The site on this restriction endonuclease from Actinomycetes posed a problem of mixed chemistry. One of its helices presented a largely nonpolar stretch of alanine, cysteine and tyrosine, and beside that stretch lay a glutamate, a lysine and several arginines. A 75-residue minibinder had to meet both kinds of surface at once. All structures and binding effects described here were computed, and none was measured.

Target sequence: MNPTMKQAADTEPLDIAFMRETAALLLGPEREPSALPPVPADVDTLILALRGHLELLIPEVEQRARQLPKDSAVRYCANACVGEARGKLQAGPSPRYGGEAGHARRLARVLRALCDHYENELRPTP

Starting binder sequence: SKKEVVKKLIELFDKFAKEKDPEKAYEILIELLKIIAKYKKWSLEEAKEKVRPEEDEEYSPTKVAKLVAEFIEED

The predicted pose of the binder on its target:
Amino acid sequence: MNPTMKQAADTEPLDIAFMRETAALLLGPEREPSALPPVPADVDTLILALRGHLELLIPEVEQRARQLPKDSAVRYCANACVGEARGKLQAGPSPRYGGEAGHARRLARVLRALCDHYENELRPTP
Amino acid sequence: SKKEVVKKLIELFDKFAKEKDPEKAYEILIELLKIIAKYKKWSLEEAKEKVRPEEDEEYSPTKVAKLVAEFIEED
């Protein structure tokens, strides 16, 4: 007999700083707005990383937004950002809008916006 | 009334966010921005600047939602 109690697993905390660093490879640093950096040679690998970050972060932003009043502007904006992120995940590269590079940059921008919501906009205010 | 304007803005935003044809999405966005510009006494170009996309990008529903939310909360 092999009785195994599944421990309630501690999920890894979200690494928002890592997600922001991934986005910065495509968008440049947040603090010093500048021209877009050159598209990295491994853009398809970065797309997979960005998609993974988005899939982790989207439900966490949704959960925080649901804790706000239904008429909250912050909740409205967070839900709009989640909707955009899901739309970008379902879309794909568009030859009209920059192919794979454009797709990666769109994923990076919405990821950065979700990071802002998660860290700043959805926190209880003092 | 502002209540009717807010309802219209939310309806236009939902249509904009769901529209897959970029030309139709832009037309919906312009209608939305004209309403805000009229109320704020902005030119249309000032409203467009608030939601200006990055180079080689479509207009972002996230930026547009922010503008709508600011309008809703303004006294």
């Amino acid at each position: 007999m092999n009785p195994t109690m599944k421990q309630a697993a501690d999920t890894e905390p979200l690494d928002i700083a890592f997600m922001r660093e991934t986005a910065a490879l495509l968008l440049g640093p947040e603090r010093e707005p500048s021209a877009l950096p050159p598209v990295p040679a491994d853009v398809d690998t970065l797309i997979l990383a960005l998609r993974g970050h988005l899939e982790l972060l989207i439900p966490e932003v949704e959960q925080r937004a649901r804790q706000l009043p239904k008429d909250s502007a912050v909740r409205y904006c967070a839900n709009a950002c989640v909707g955009e992120a899901r739309g970008k995940l379902q879309a794909g590269p568009s030859p009209r809008y920059g192919g794979e590079a454009g797709h990666a940059r769109r994923l990076a921008r919405v990821l950065r916006a979700l990071c802002d919501h998660y860290e700043n906009e959805l926190r209880p205010t003092p | 009334s502002k209540k009717e304007v807010v309802k219209k803005l939310i309806e236009l935003f939902d249509k904009f966010a769901k529209e897959k044809d970029p030309e139709k999405a832009y037309e919906i966005l312009i209608e939305l921005l004209k309403i805000i510009a009229k109320y704020k006494k902005w030119s249309l170009e000032e409203a467009k600047e608030k939601v200006r996309p990055e180079e080689d990008e479509e207009y972002s529903p996230t930026k547009v939602a922010k503008l709508v939310a600011e309008f809703i909360e303004e006294d």

In the starting design, the binder's fourth helix lay along target residues A73, Y76, C81 and E84, and F13 from its first helix touched target Y76 and A80. An acidic binder loop just before the fourth helix faced target Y97, R106 and R109. Every substitution was made in the binder, and each step was built on and compared with the best design so far.

The first step, A65->W in the fourth helix, gave a far poorer predicted binder. Alanine had rested against target Y76, whereas the tryptophan variant could not be placed reliably on the target. The indole was probably too large for the space between the helices.

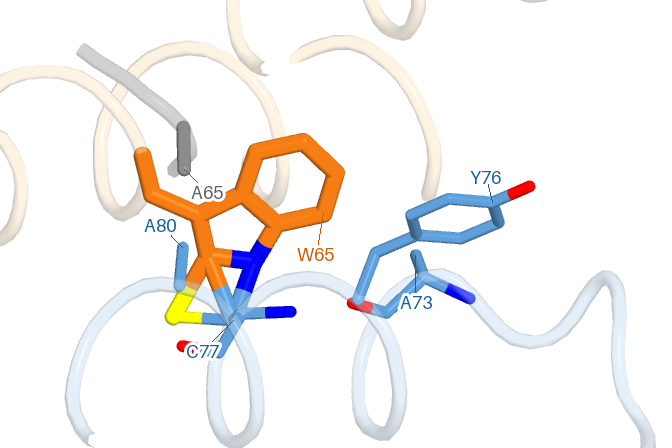
A65->W beside target A73, Y76, C77 and A80, with the old side chain in gray, the new one in orange and target residues in blue. Throughout, dashed lines are the polar contacts of just the one model drawn; only those that persist from model to model count as bonds in the text.

With A69->Q, one turn further along, predicted affinity decreased. The alanine had touched target A73, and glutamine left the binding arrangement uncertain. A longer, polar side chain may have fitted badly where two methyl groups had met.

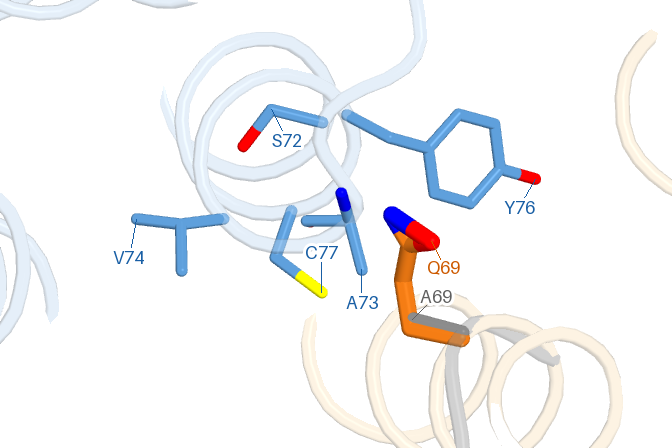
A69->Q, with the variant overlaid on the earlier design's pose, near target S72, A73, V74, Y76 and C77.

I10->K in the first helix raised predicted affinity and was carried forward. Isoleucine had made no consistent contact with the target, while lysine lay against target Y76. Its longer, flexible chain presumably reached a ring that the branched isoleucine could not.

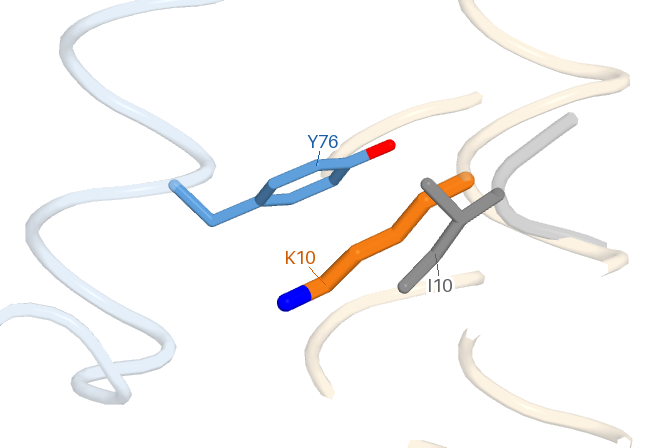
I10->K and target Y76.

The loop substitution E57->D improved the modelled interface greatly and was also kept. Both acids formed salt bridges with target R106 and R109, but the side chain's packing moved from R109 to R106. Other contacts appeared too: binder E23 paired with target R96, binder E55 met target L36, and binder E58 settled against R106. Removing a methylene while keeping the charge may have let the whole loop sit more snugly.

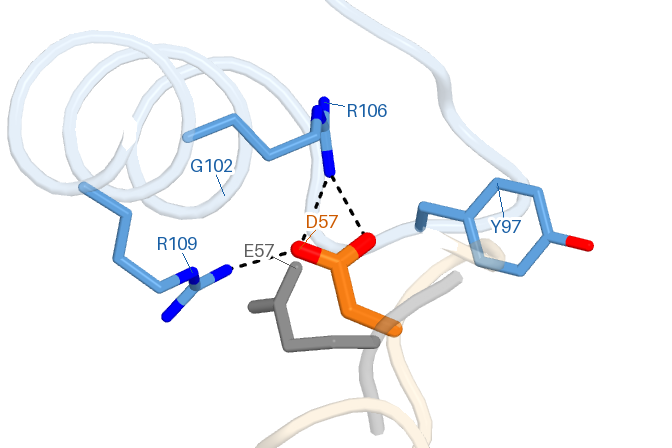
E57->D among target Y97, G102, R106 and R109.

After S60->K, at the end of the loop, predicted affinity was much lower. Serine's hydrogen bond to target E84 became a salt bridge, but binder F13 lost target Y76 and binder E23 lost target R96. Making room for the long lysine seems to have cost more than the new charge pair supplied.

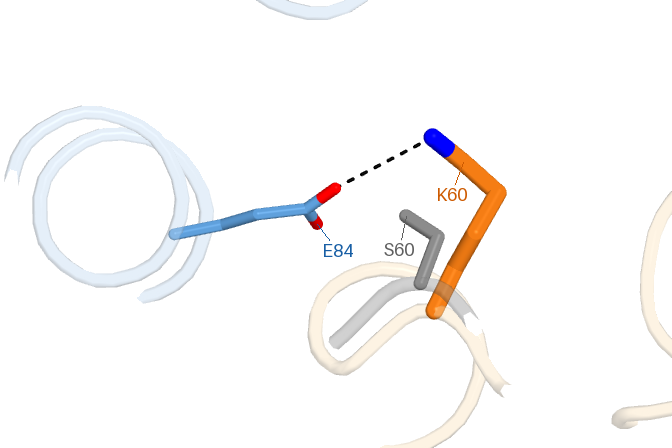
S60->K and target E84.

Combining E23->D in the second helix with I72->M in the fourth produced a better predicted binder, which became the best design so far. Aspartate preserved the salt bridge to target R96, and methionine reached target A73 and Y76 where isoleucine had had no stable partner. This step alone could not assign the gain to either substitution.

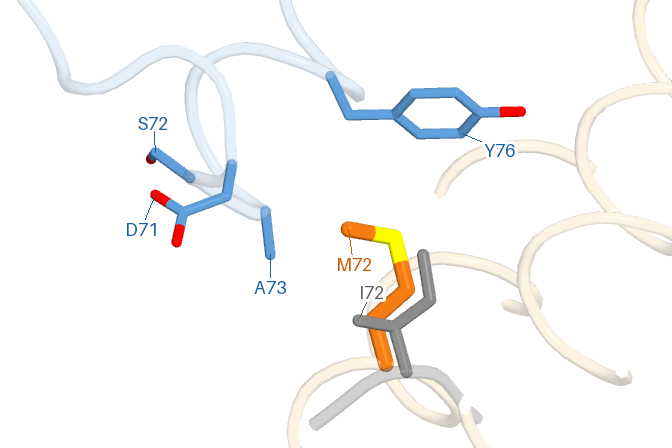
I72->M beside target D71, S72, A73 and Y76.

The reversal D57->E lowered predicted affinity, so aspartate stayed. Glutamate held on to target R106 but lost the salt bridge to R109, and binder E55 left target L36. This supported the idea that the length of the acid affected how the loop was seated.

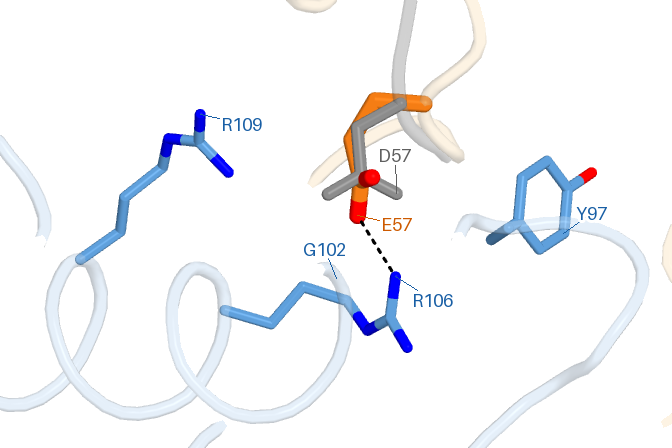
D57->E among target Y97, G102, R106 and R109.

When K10->L was paired with T62->V, near the start of the fourth helix, the modelled interface deteriorated sharply. Leucine still touched target Y76. Valine retained the contact with target C81 and the backbone hydrogen bond to target E84, but lacked the hydroxyl for threonine's side-chain hydrogen bond to that glutamate. Binder E54, A69 and M72 also lost contacts. The missing hydroxyl was a plausible cause, although T62->V was not tested alone.

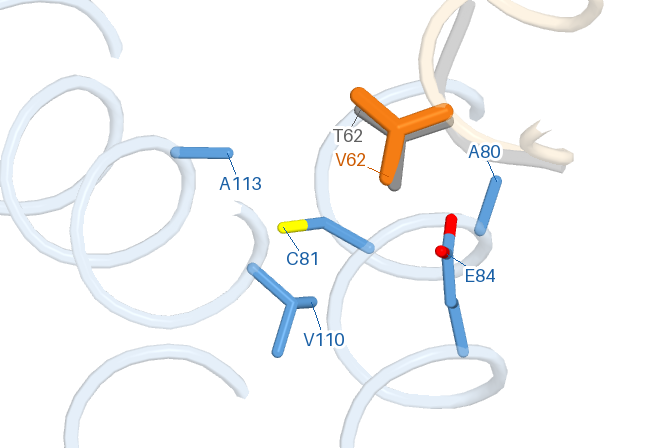
T62->V near target A80, C81, E84, V110 and A113.

M72->G left predicted affinity about the same and was not adopted. Methionine's contacts with target A73 and Y76 disappeared, as did the contact of binder F13 with Y76. That packing apparently added little, which hinted that E23->D had mattered in the earlier joint gain.

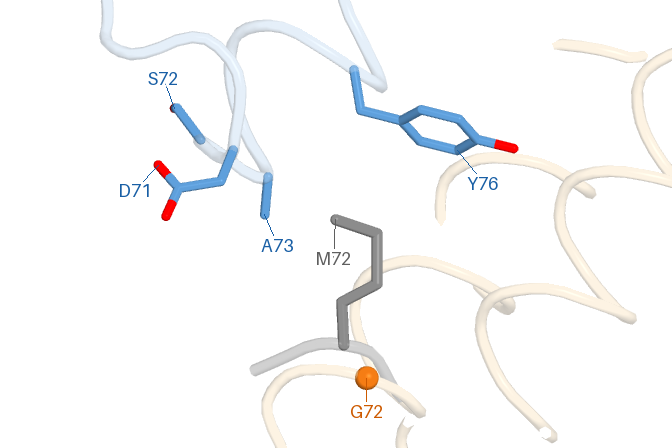
M72->G beside target D71, S72, A73 and Y76.

E58->G in the loop caused a large decrease in predicted affinity. Glutamate had formed salt bridges with target K88 and R106 while lying against Y97 and R106, and glycine maintained none of this. Neighboring loop residues found new contacts, but binder P22 and D23 parted from target R96, and binder E54 from target R109. The substitution probably removed an anchor and loosened the backbone as well.

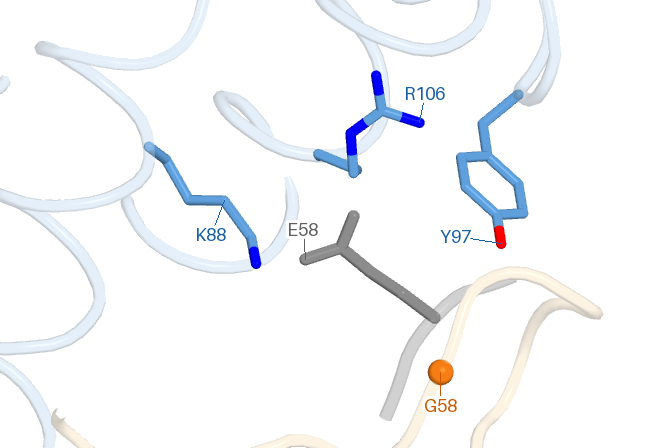
E58->G with target K88, Y97 and R106.

A65->I made the design a much poorer predicted binder. Isoleucine met target C77, A80 and C81 in place of Y76, and the binder moved on the target, losing contacts with target R96, R106 and R109. As with tryptophan, bulk was the likely problem: the added nonpolar contacts came at the expense of the fit elsewhere.

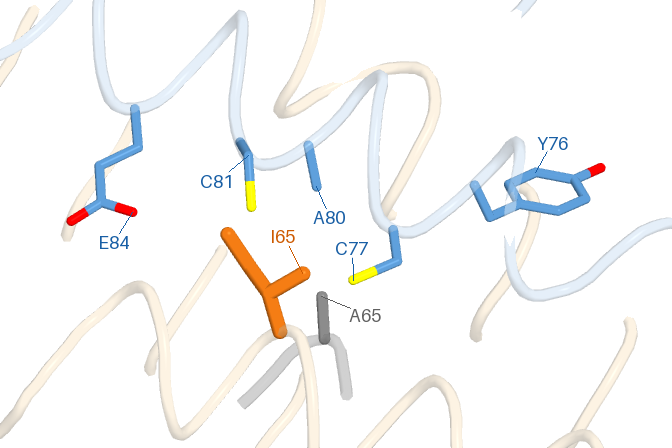
A65->I against target Y76, C77, A80, C81 and E84.

Predicted affinity was far lower with D57->E and M72->I together. Glutamate engaged target R109 but not R106, while isoleucine only grazed target D71. Binder E58 also lost its hold on R106, and binder E55 lost target L36. The disturbed loop agreed with earlier results for glutamate at position 57, though the isoleucine may have contributed to the larger drop.

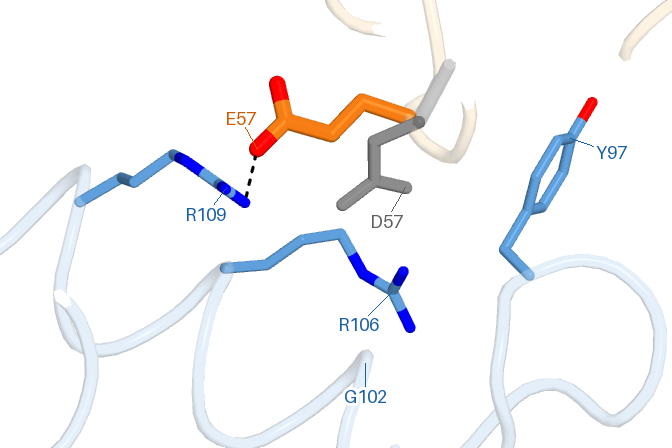
D57->E with target Y97, G102, R106 and R109.

In the step that joined D57->E to P61->E, at the start of the fourth helix, the modelled interface deteriorated. Binder E57 kept its salt bridges to target R106 and R109 this time, and E61 added a backbone hydrogen bond to target E84 while still lying against it. However, binder F13 lost target Y76 and binder E55 again lost target L36. Either the longer acid at 57 or the exchange of a rigid proline for a negative charge near E84 could have been responsible.

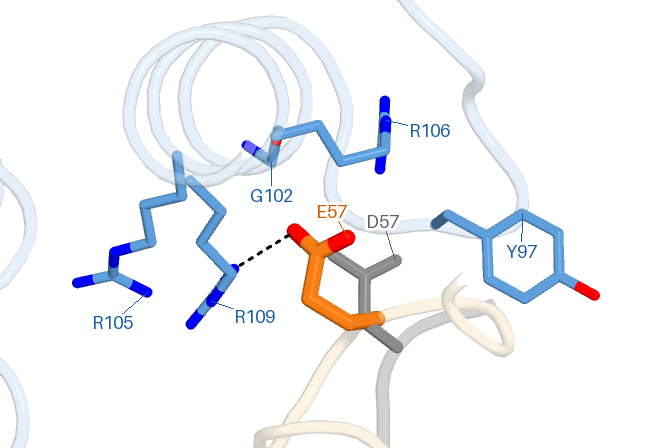
D57->E near target Y97, G102, R105, R106 and R109.

A65->I with A69->L decreased predicted affinity steeply. Isoleucine contacted target Y76, C77 and A80, and leucine remained on target A73, but the binder again shifted. Its K10 gained a salt bridge to target D71, while the contacts with target R96 and L36 were lost. Since A65->I had been very damaging alone, the effect of the leucine remained unclear.

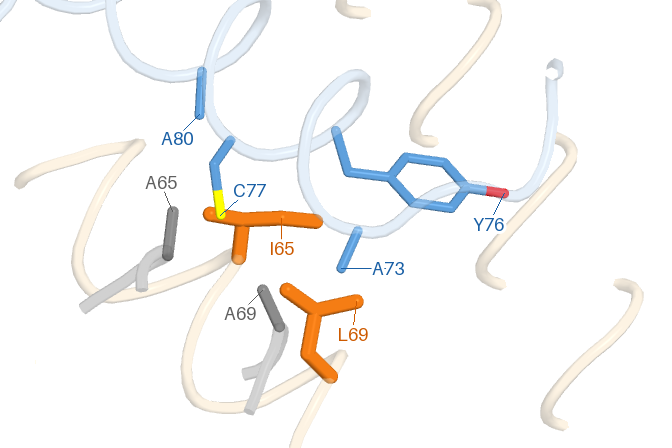
A65->I and A69->L opposite target A73, Y76, C77 and A80.

The pair E54->Q and A65->S made no appreciable difference to predicted affinity, and the best design so far was unchanged. In the loop, glutamine hydrogen-bonded to target R109, which glutamate had leaned on. Serine kept the contact with target Y76 and added C77. Unless the two effects cancelled, position 54 did not need a charge, and position 65 accepted a polar group if it was small.

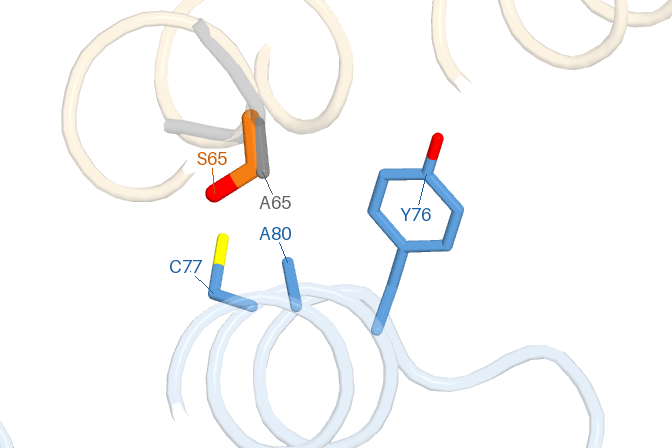
A65->S beside target Y76, C77 and A80.

With E58->P, the modelled interface deteriorated markedly. Proline still touched target Y97, but the salt bridges to target K88 and R106 were gone, along with the contact between binder E55 and target L36. Flexible glycine and rigid proline had now both fared badly here, pointing to the lost carboxylate as the shared cause.

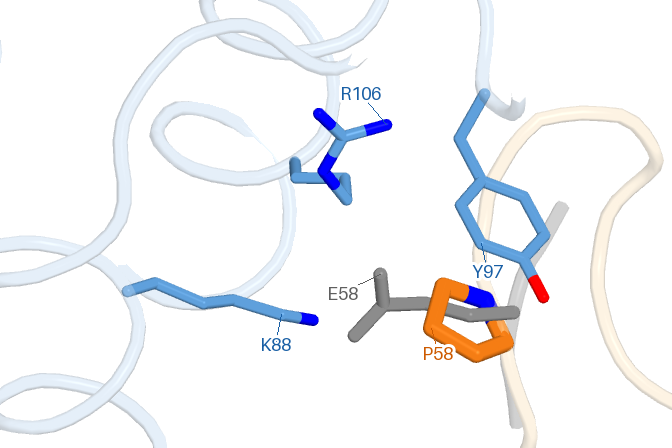
E58->P with target K88, Y97 and R106.

The loop substitutions D56->G and S60->N yielded a poorer predicted binder. Position 56 only brushed target Y97 before and after, whereas asparagine at 60 gave up serine's hydrogen bond and scarcely met target E84. That loss was the more visible explanation, although glycine may also have made the loop more mobile.

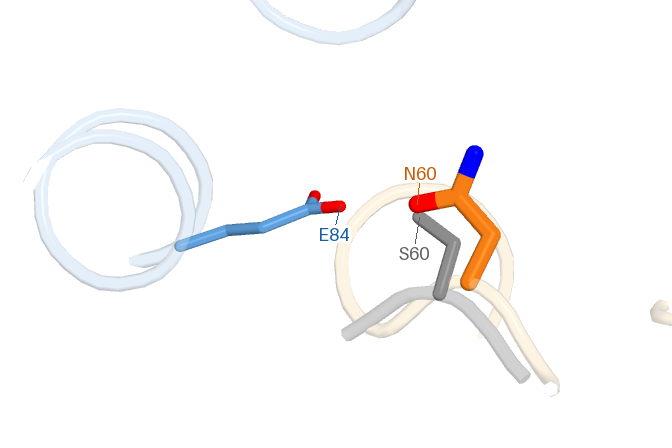
S60->N and target E84.

Predicted affinity decreased when D57->Y accompanied E58->D. Tyrosine lay against target Y97, giving up the salt bridges to target R106 and R109. The shorter acid at 58 paired with target K88 and R109 and still touched R106, but it sat close to the like charge of target E84. Binder P22 also lost target R96. Both the removed charge and the new repulsion may have counted.

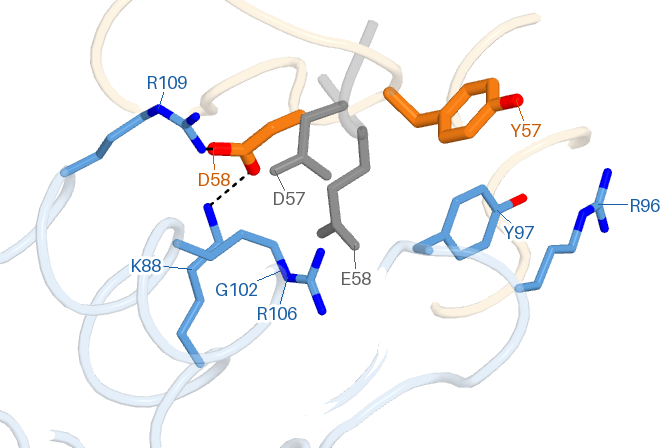
D57->Y and E58->D among target K88, R96, Y97, G102, R106 and R109.

K10->M gave an essentially equivalent predicted binder, and lysine was retained. Methionine also rested on target Y76, although binder A69 lost target A73 and binder M72 lost Y76. The earlier benefit of lysine therefore seemed to come from its long, unbranched reach more than from its charge.

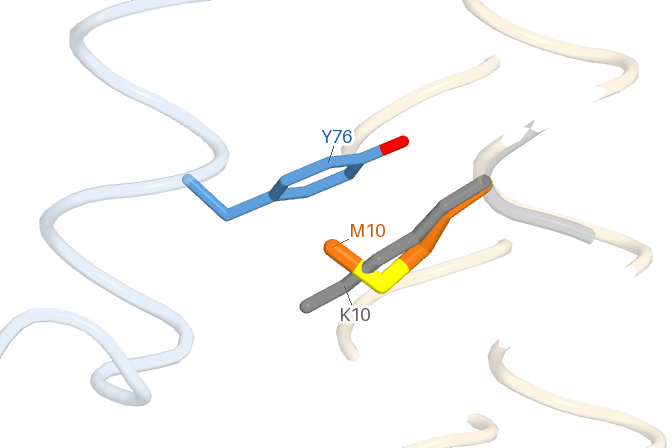
K10->M and target Y76.

The best design overall carried I10->K, E23->D, E57->D and I72->M. It was a far better predicted binder than the starting design, and its interface was modelled with confidence.

Final binder sequence: SKKEVVKKLKELFDKFAKEKDPDKAYEILIELLKIIAKYKKWSLEEAKEKVRPEEDDEYSPTKVAKLVAEFMEED

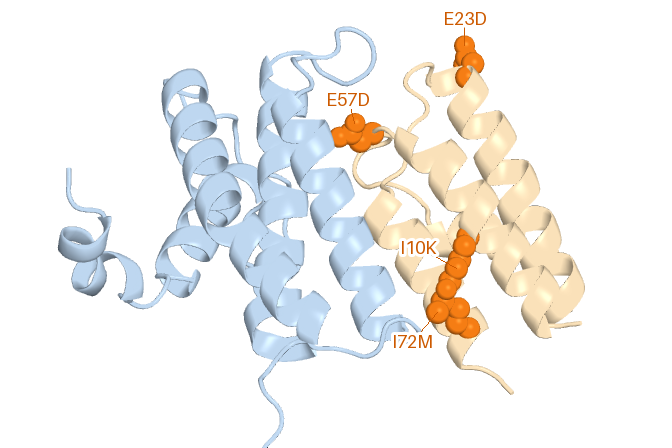
The final complex, with the target in pale blue, the binder in pale orange and the side chains that differ from the start as orange spheres.

Against this target, the predictions favored precisely placed acids facing the basic patch. Aspartate at binder position 57 paired with target R106 and R109, glutamate at 58 with K88 and R106, and aspartate at 23 with R96. Target E84 appeared best served by the small hydroxyl side chains of binder S60 and T62, with P61 between them. Along the nonpolar stretch, the predictions favored a small residue at binder position 65, alanine at 69, and a long, unbranched side chain at 10 to reach target Y76. Binder positions 54 and 72 looked more tolerant. The changes to avoid, by the same predictions, were adding bulk at 65, lengthening the acid at 57, removing the carboxylate at 58 and probably replacing the hydroxyls at 60 and 62. A new local contact was generally a poor trade when it pulled the binder away from the target's arginines.